# Varying a minibinder against the UPF0102 protein PTH_1707

A tryptophan on a helix marks the binding site on PTH_1707, a UPF0102 protein from Pelotomaculum thermopropionicum. Leucines and arginines share that helix, and a loop and a strand lie alongside. The binder is a helical protein of 71 residues.

Target sequence: MADARKLLGRMGEEAAARYLEKKGCRILSRNHCCRLGELDLVVSDGDVLVFVEVRARTGEEYGLAQESITGRKKSRLRLLAWQYLKEKGKTGSMCRFDVIAVLFDREGRVKRLEHFENAF

Starting design: MTEEEKLEEARAFFALQRELVRILRRYFPPEVAKEMLAEVMNAVRLPGGDAEELRRRFEREVRSFLRRKGL

Here is the predicted structure of the unmutated complex.
Amino acid sequence: MADARKLLGRMGEEAAARYLEKKGCRILSRNHCCRLGELDLVVSDGDVLVFVEVRARTGEEYGLAQESITGRKKSRLRLLAWQYLKEKGKTGSMCRFDVIAVLFDREGRVKRLEHFENAF
Amino acid sequence: MTEEEKLEEARAFFALQRELVRILRRYFPPEVAKEMLAEVMNAVRLPGGDAEELRRRFEREVRSFLRRKGL
Repeated sequence: MADARKLLGRMGEEAAARYLEKKGCRILSRNHCCRLGELDLVVSDGDVLVFVEVRARTGEEYGLAQESITGRKKSRLRLLAWQYLKEKGKTGSMCRFDVIAVLFDREGRVKRLEHFENAF
Repeated sequence: MTEEEKLEEARAFFALQRELVRILRRYFPPEVAKEMLAEVMNAVRLPGGDAEELRRRFEREVRSFLRRKGL
């Protein structure tokens, strides 16, 4: 159960990274970890730093989730991003937070991918 | 700083940065807005504390910057 969810998360992150690279983004960091948690992807979209939260699901469900990330999770992600900016000396950079939702079929292929810019 | 204060500072920072970008892009081309953002953000030190106070300080810096530019 825990291992399967972990694998799904990694598959989602890889799919999101490939999608973003195809859009011309440069991947700056994958799974940036610290004591407080993890940033899934950090990319540059031109001069904009983008902190990307990846959500992966399997099966045929009613629509891709655009459901909001919880307020607690958003606060955690903002703190992680803020620490990233300070660590990298980039507090003056334009930033945004994106969500990428990936739906996989039963064979592990990407069935649908939705990119929500400025999700929070 | 407490954990809660750190969380609120981060929230305030991104909220105010987003507001500044929105204002600058309304009046300036993207390249100019980027330079102005960096200049303002480097001039503002964001100590921990009250999020509303951070908002007011940020707002003052933005207005001061716009006045210096003749806006």

At the start, the binder's first helix lies along the target helix, with binder Phe14 nestled among target Arg78, Ala81, Trp82, Leu85, Cys95 and Phe97. Each step makes substitutions in the working design, the best binder so far, and is judged against it. All structures and outcomes here are computed predictions, and real binding may differ.

1. Lysine 34 to phenylalanine and leucine 37 to phenylalanine change the binder's second helix, where Lys34 forms a salt bridge with target Asp47 and Leu37 rests on target Met94. The pair is predicted to impair binding. The model cannot place the variant reliably, so its contacts are unknown, but phenylalanine has no charge with which to keep the salt bridge.

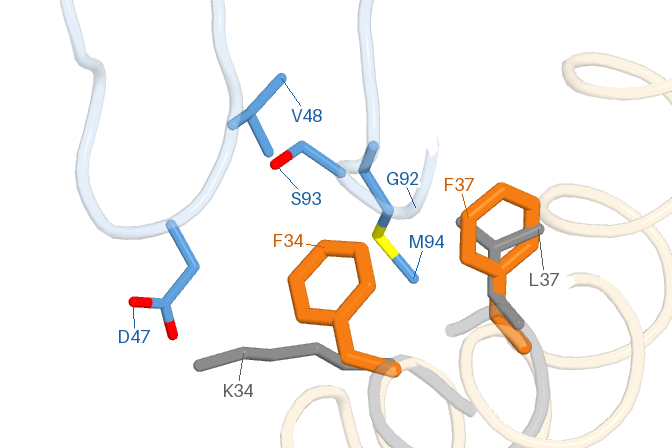
Lysine 34 and leucine 37 to phenylalanine, laid onto the earlier design's pose, with old side chains gray, new ones orange and target residues, including Asp47 and Met94, blue. Here and below, any dashes link polar atoms that lie close in one sampled model; the text goes by what most predictions agree on, which may be fewer bonds.

2. Arginine 11 to methionine, in the first helix, accompanies leucine 37 to alanine. Arg11 only grazes target Arg78, while Leu37 lies against target Met94. This variant is expected to be a weaker binder. No dependable complex emerges; alanine may be too short to reach the target methionine.

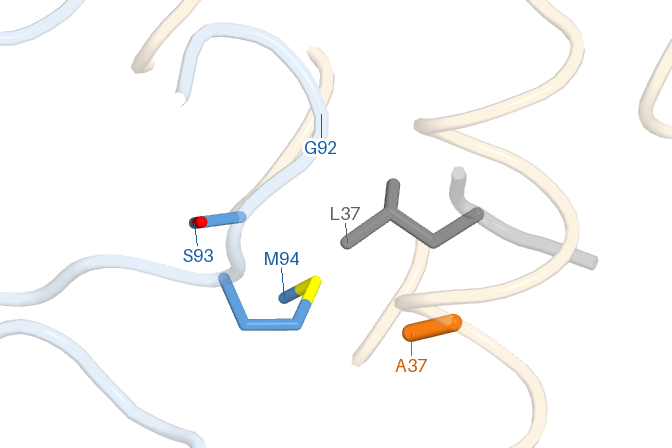
Leucine 37 to alanine, beside target Gly92, Ser93 and Met94.

3. Phenylalanine 13 to isoleucine and arginine 18 to tyrosine both fall in the first helix. Phe13 leans on target Trp82 and Leu85, and Arg18 has no consistent partner. By the model, the result is less likely to bind. Its placement is uncertain, but a branched isoleucine may cover the tryptophan less well than an aromatic ring.

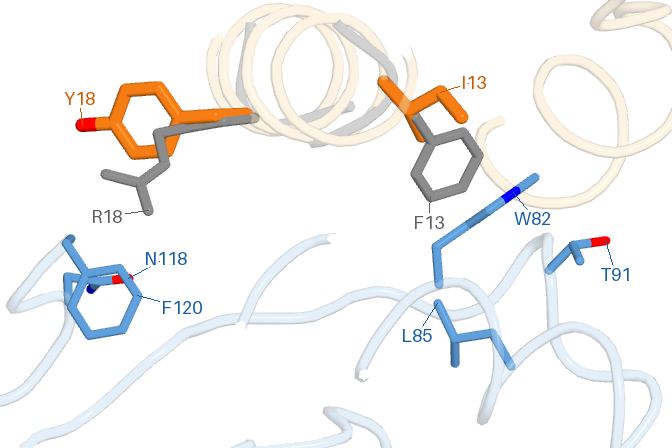
Phenylalanine 13 to isoleucine and arginine 18 to tyrosine, with target Trp82, Leu85 and Phe120.

4. Leucine 7 to tryptophan comes with alanine 38 to asparagine. In the first helix, Leu7 sits against target Ser75 and Leu79; in the second, Ala38 brushes target Gly92. These substitutions are predicted to impair binding. The model settles on no clear arrangement, and either larger side chain could crowd the interface.

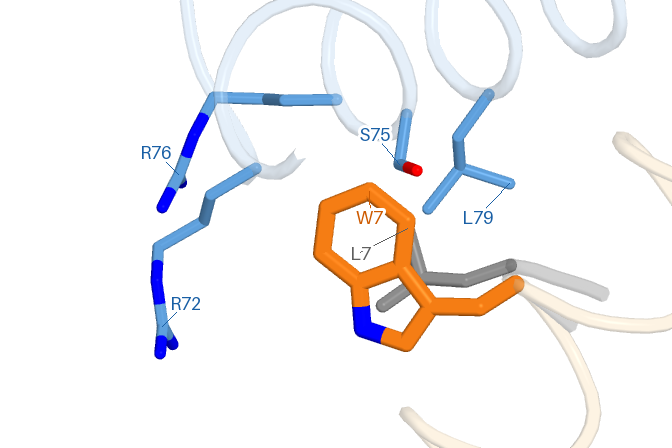
Leucine 7 to tryptophan, among target Arg72, Ser75, Arg76 and Leu79.

5. Glutamate 9 to lysine reverses a first-helix charge at the edge of target Trp82, and leucine 37 to glycine removes a side chain that meets target Met94. A weaker binder is expected, with no trustworthy pose. Phenylalanine, alanine and glycine have now all fared poorly at binder position 37, which suggests that leucine fits there, although none was tested alone.

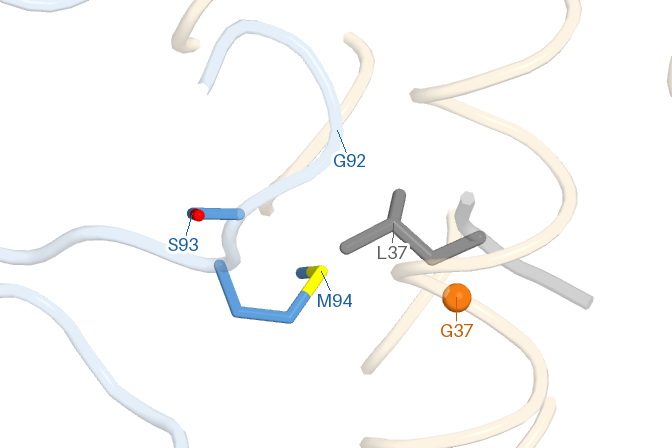
Leucine 37 to glycine, beside target Gly92, Ser93 and Met94.

6. Phenylalanine 13 to isoleucine is now paired with arginine 18 to histidine, replacing the ring on target Trp82 and Leu85 and an arginine with no lasting contact. The model finds this variant less likely to bind and cannot position it with confidence. The isoleucine shared with step 3 is a plausible cause, though both steps also remove binder Arg18.

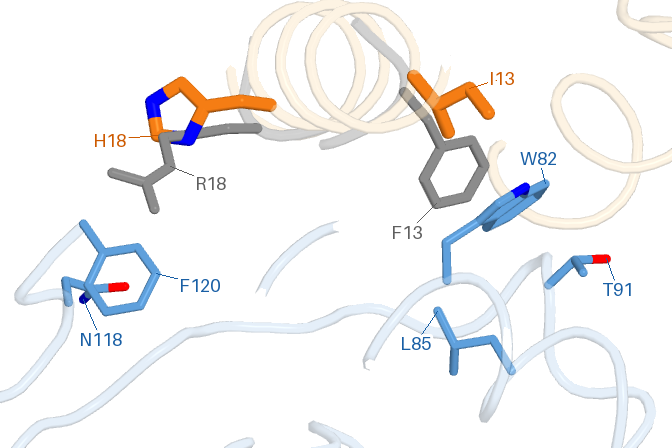
Phenylalanine 13 to isoleucine and arginine 18 to histidine, with target Trp82, Leu85 and Phe120.

7. Glutamate 9 to alanine and arginine 11 to aspartate are made in the still unchanged starting design, where Glu9 skims target Trp82 and Arg11 skims target Arg78. Together they are predicted to improve binding greatly, and both enter the working design. Ala9 rests on the tryptophan, while Asp11 forms a hydrogen bond with target Ser75 and a salt bridge with target Arg78. Binder Glu3 and Glu4 also gain salt bridges to target Arg72, and binder Leu7 reaches target Arg76. Turning repulsion between arginines into attraction probably helps seat the helix, but the alanine may share the credit.

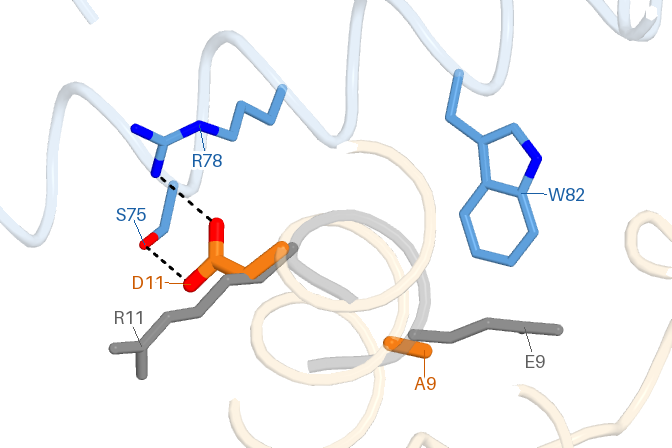
Arginine 11 to aspartate and glutamate 9 to alanine, with target Ser75, Arg78 and Trp82.

8. Lysine 34 to arginine and asparagine 42 to histidine alter the second helix. Lys34 pairs with target Asp47, and Asn42 now hydrogen bonds to target Thr91 and the backbone of target Gly92. The variant is expected to be a much weaker binder. Arg34 keeps the salt bridge and also meets target Met94, but His42 loses hold of the loop, and binder Glu3 parts from target Arg72. The lost hydrogen bonds seem the likeliest cost.

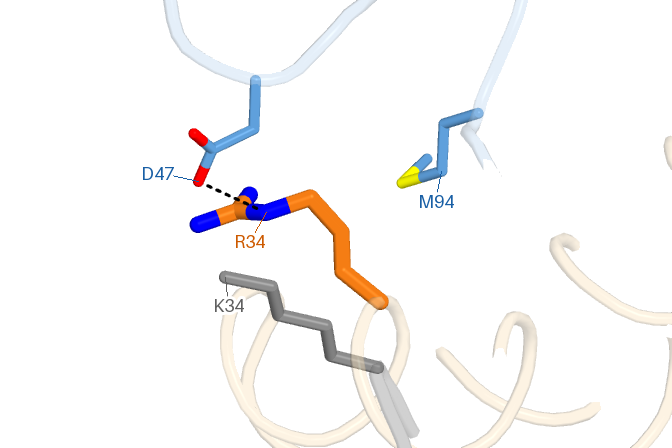
Lysine 34 to arginine, with target Asp47 and Met94.

9. Proline 30 to glutamate and alanine 38 to arginine also lie in the second helix, where Pro30 has no regular target contact and Ala38 sits snugly on target Gly92. The change is predicted to impair binding. Glu30 finds no partner, Arg38 only brushes the glycine, and Leu54 in the binder's third helix loses contact with target Trp82. So close an approach to the loop may need a small side chain.

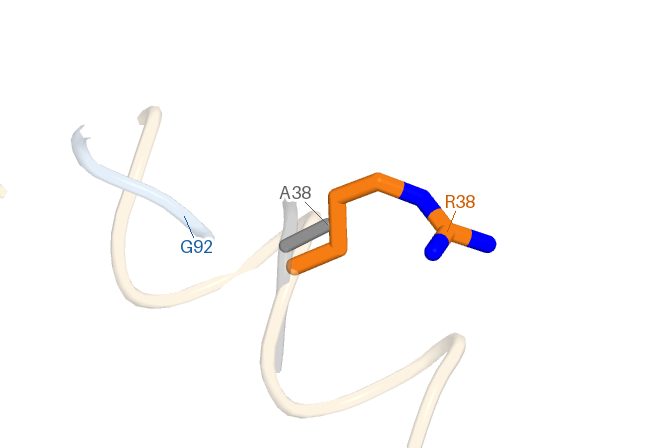
Alanine 38 to arginine, beside target Gly92.

10. Lysine 6 to arginine and arginine 25 to glutamine replace first-helix residues that touch target Leu79 and Met94, respectively. Predicted binding is about the same, and the working design stays as it is. Arg6 preserves the leucine contact, as suits a similarly long side chain, while Gln25 hardly reaches the methionine, hinting that this contact matters little.

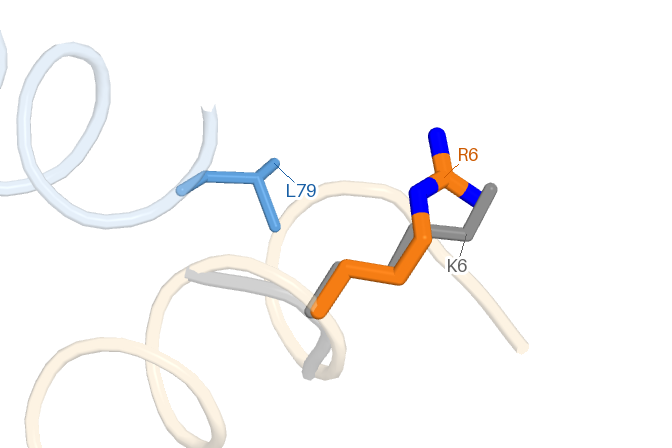
Lysine 6 to arginine, beside target Leu79.

11. Aspartate 11 to leucine is combined with leucine 54 to methionine. Asp11 bonds with target Ser75 and Arg78, and Leu54 lies against target Trp82. By the model, this variant is far less likely to bind. There is no reliable complex to inspect, but leucine can supply neither the hydrogen bond nor the salt bridge of aspartate, which may explain much of the drop.

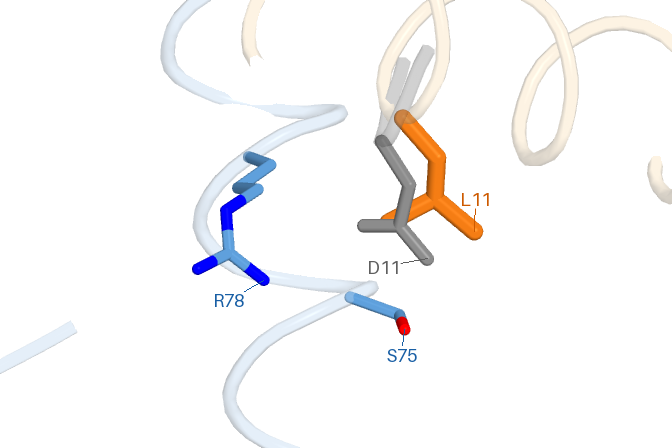
Aspartate 11 to leucine, with target Ser75 and Arg78.

12. Leucine 20 to alanine and leucine 24 to glycine trim first-helix residues that make no sustained contact with the target. The result is expected to be a stronger binder and becomes the working design. Neither new residue engages the target. Elsewhere, binder Gln17 settles against target Cys95, and binder Lys6 comes near the like charge of target Arg35. These contacts do not clearly explain the gain.

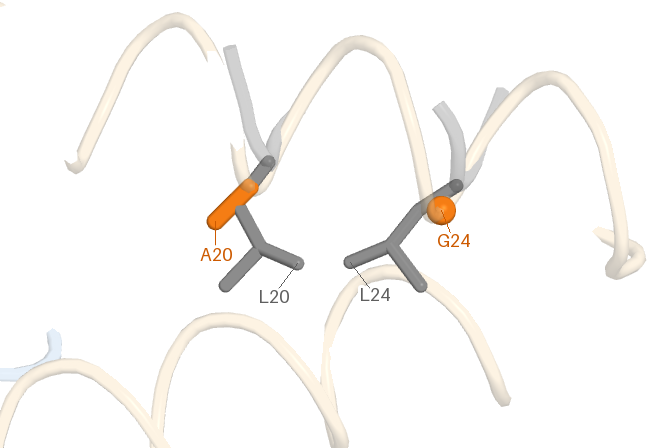
Leucine 20 to alanine and leucine 24 to glycine, with no target residue near enough to draw.

13. Phenylalanine 13 to tryptophan goes with methionine 41 to glutamine. Phe13 now contacts target Trp82 and Thr91, while Met41, in the second helix, lightly touches target Thr91 and Gly92. The pair is predicted to impair binding severely. Trp13 keeps only the tryptophan contact, and Gln41 skims the loop. Binder Leu46 reaches target Trp82, but binder Ala9 and Ala10 lose it, so the larger ring may displace its neighbors.

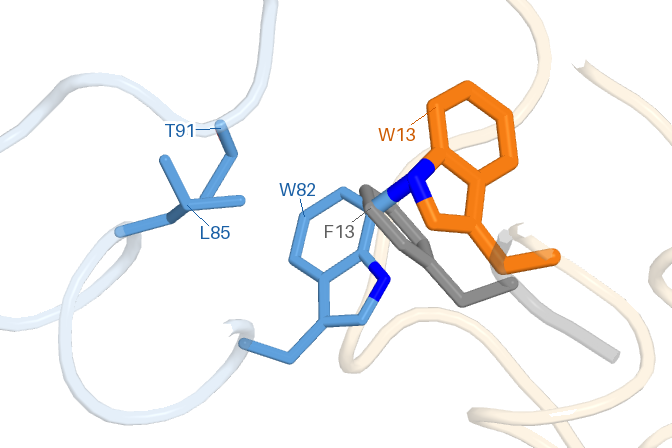
Phenylalanine 13 to tryptophan, with target Trp82, Leu85 and Thr91.

14. Aspartate 11 to glutamate lengthens the partner of target Ser75 and Arg78, and asparagine 42 to arginine lengthens that of target Thr91 and Gly92. A much weaker binder is expected. Glu11 retains the hydrogen bond and salt bridge, but Arg42 makes no hydrogen bonds to the loop, echoing step 8. Binder Phe13 gains target Leu85, while binder Leu7 and Ala10 lose target Arg76 and Arg78, respectively. The released loop, a helix nudged by the longer acid, or both could be responsible.

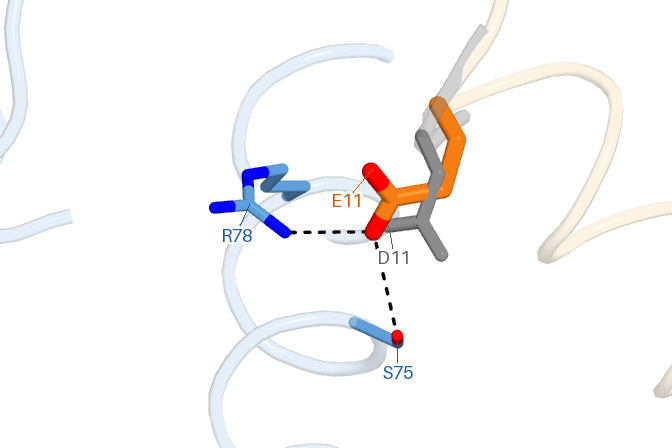
Aspartate 11 to glutamate, with target Ser75 and Arg78.

15. Alanine 10 to methionine is tested with lysine 34 to histidine. Ala10, in the first helix, is tucked among target Arg78, Leu79 and Trp82, and Lys34 pairs with target Asp47. The model rates the variant far less likely to bind and gives it no convincing placement. Methionine may overfill the space, and a mostly neutral histidine would be a poor salt bridge partner.

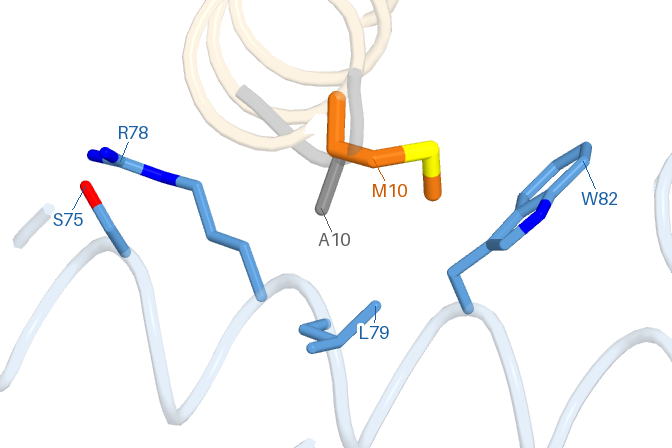
Alanine 10 to methionine, among target Ser75, Arg78, Leu79 and Trp82.

16. Valine 21 to asparagine, in the first helix, joins arginine 45 to alanine, in the second. Val21 rests on target Met94 and Arg45 on target Thr91. The substitutions are predicted to improve binding, and both are kept. Each new residue holds the same partner, and binder Gln17 gains target Met94. Binder Ala10 loses target Trp82, while binder Lys6 leaves target Arg35. A closer fit at the loop and less charge repulsion may help, though neither substitution is tested alone.

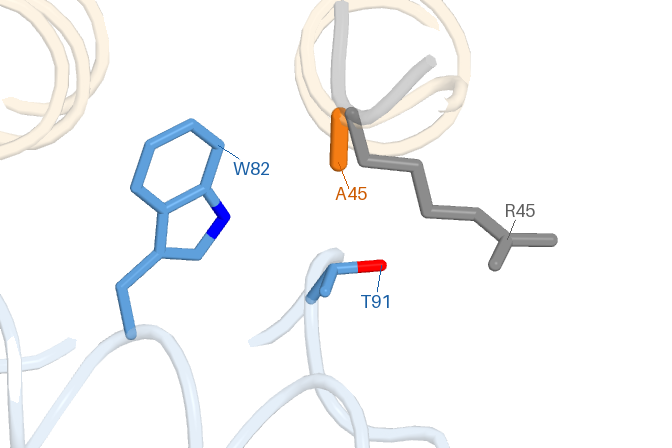
Arginine 45 to alanine, with target Trp82 and Thr91.

The best design overall carries the substitutions of steps 7, 12 and 16, and is expected to be a far stronger binder than the start, with a confidently modelled interface.

Final design: MTEEEKLEAADAFFALQREANRIGRRYFPPEVAKEMLAEVMNAVALPGGDAEELRRRFEREVRSFLRRKGL

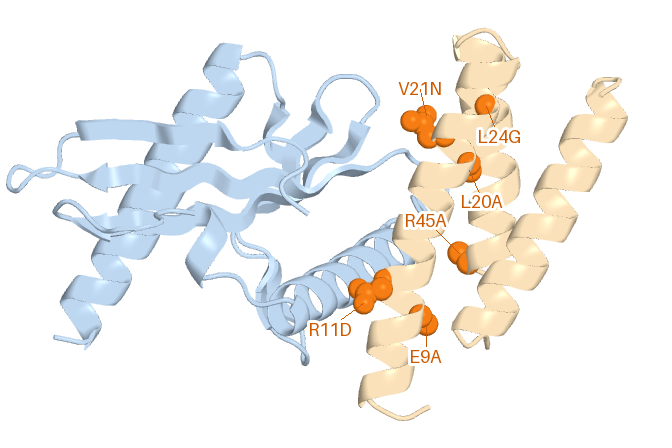
The final complex, with the target pale blue, the binder pale orange and side chains that differ from the start as orange spheres.

Against this target, the predictions favor a helix that offers acids to the arginines and a close hydrophobic fit around the tryptophan. Binder Glu3 and Glu4 face target Arg72, and binder Asp11 engages target Ser75 and Arg78. Binder Leu7, Phe13, Phe14 and Leu54 supply nonpolar bulk, with small alanines at positions 9 and 10. Along the target's loops and strand, the favored binder has hydrogen bonds from Gln17 and Asn42, a positive charge at 34, leucine at 37 and a small residue at 38. The roles of binder Glu3, Glu4, Phe14 and Gln17 rest on modelled contacts alone.

The predictions disfavor extra bulk at binder positions 7, 10 and 38, replacing Phe13, Leu37 or Asn42, and giving up aspartate at 11. Because the substitutions came in pairs, each preference for a single position remains an inference.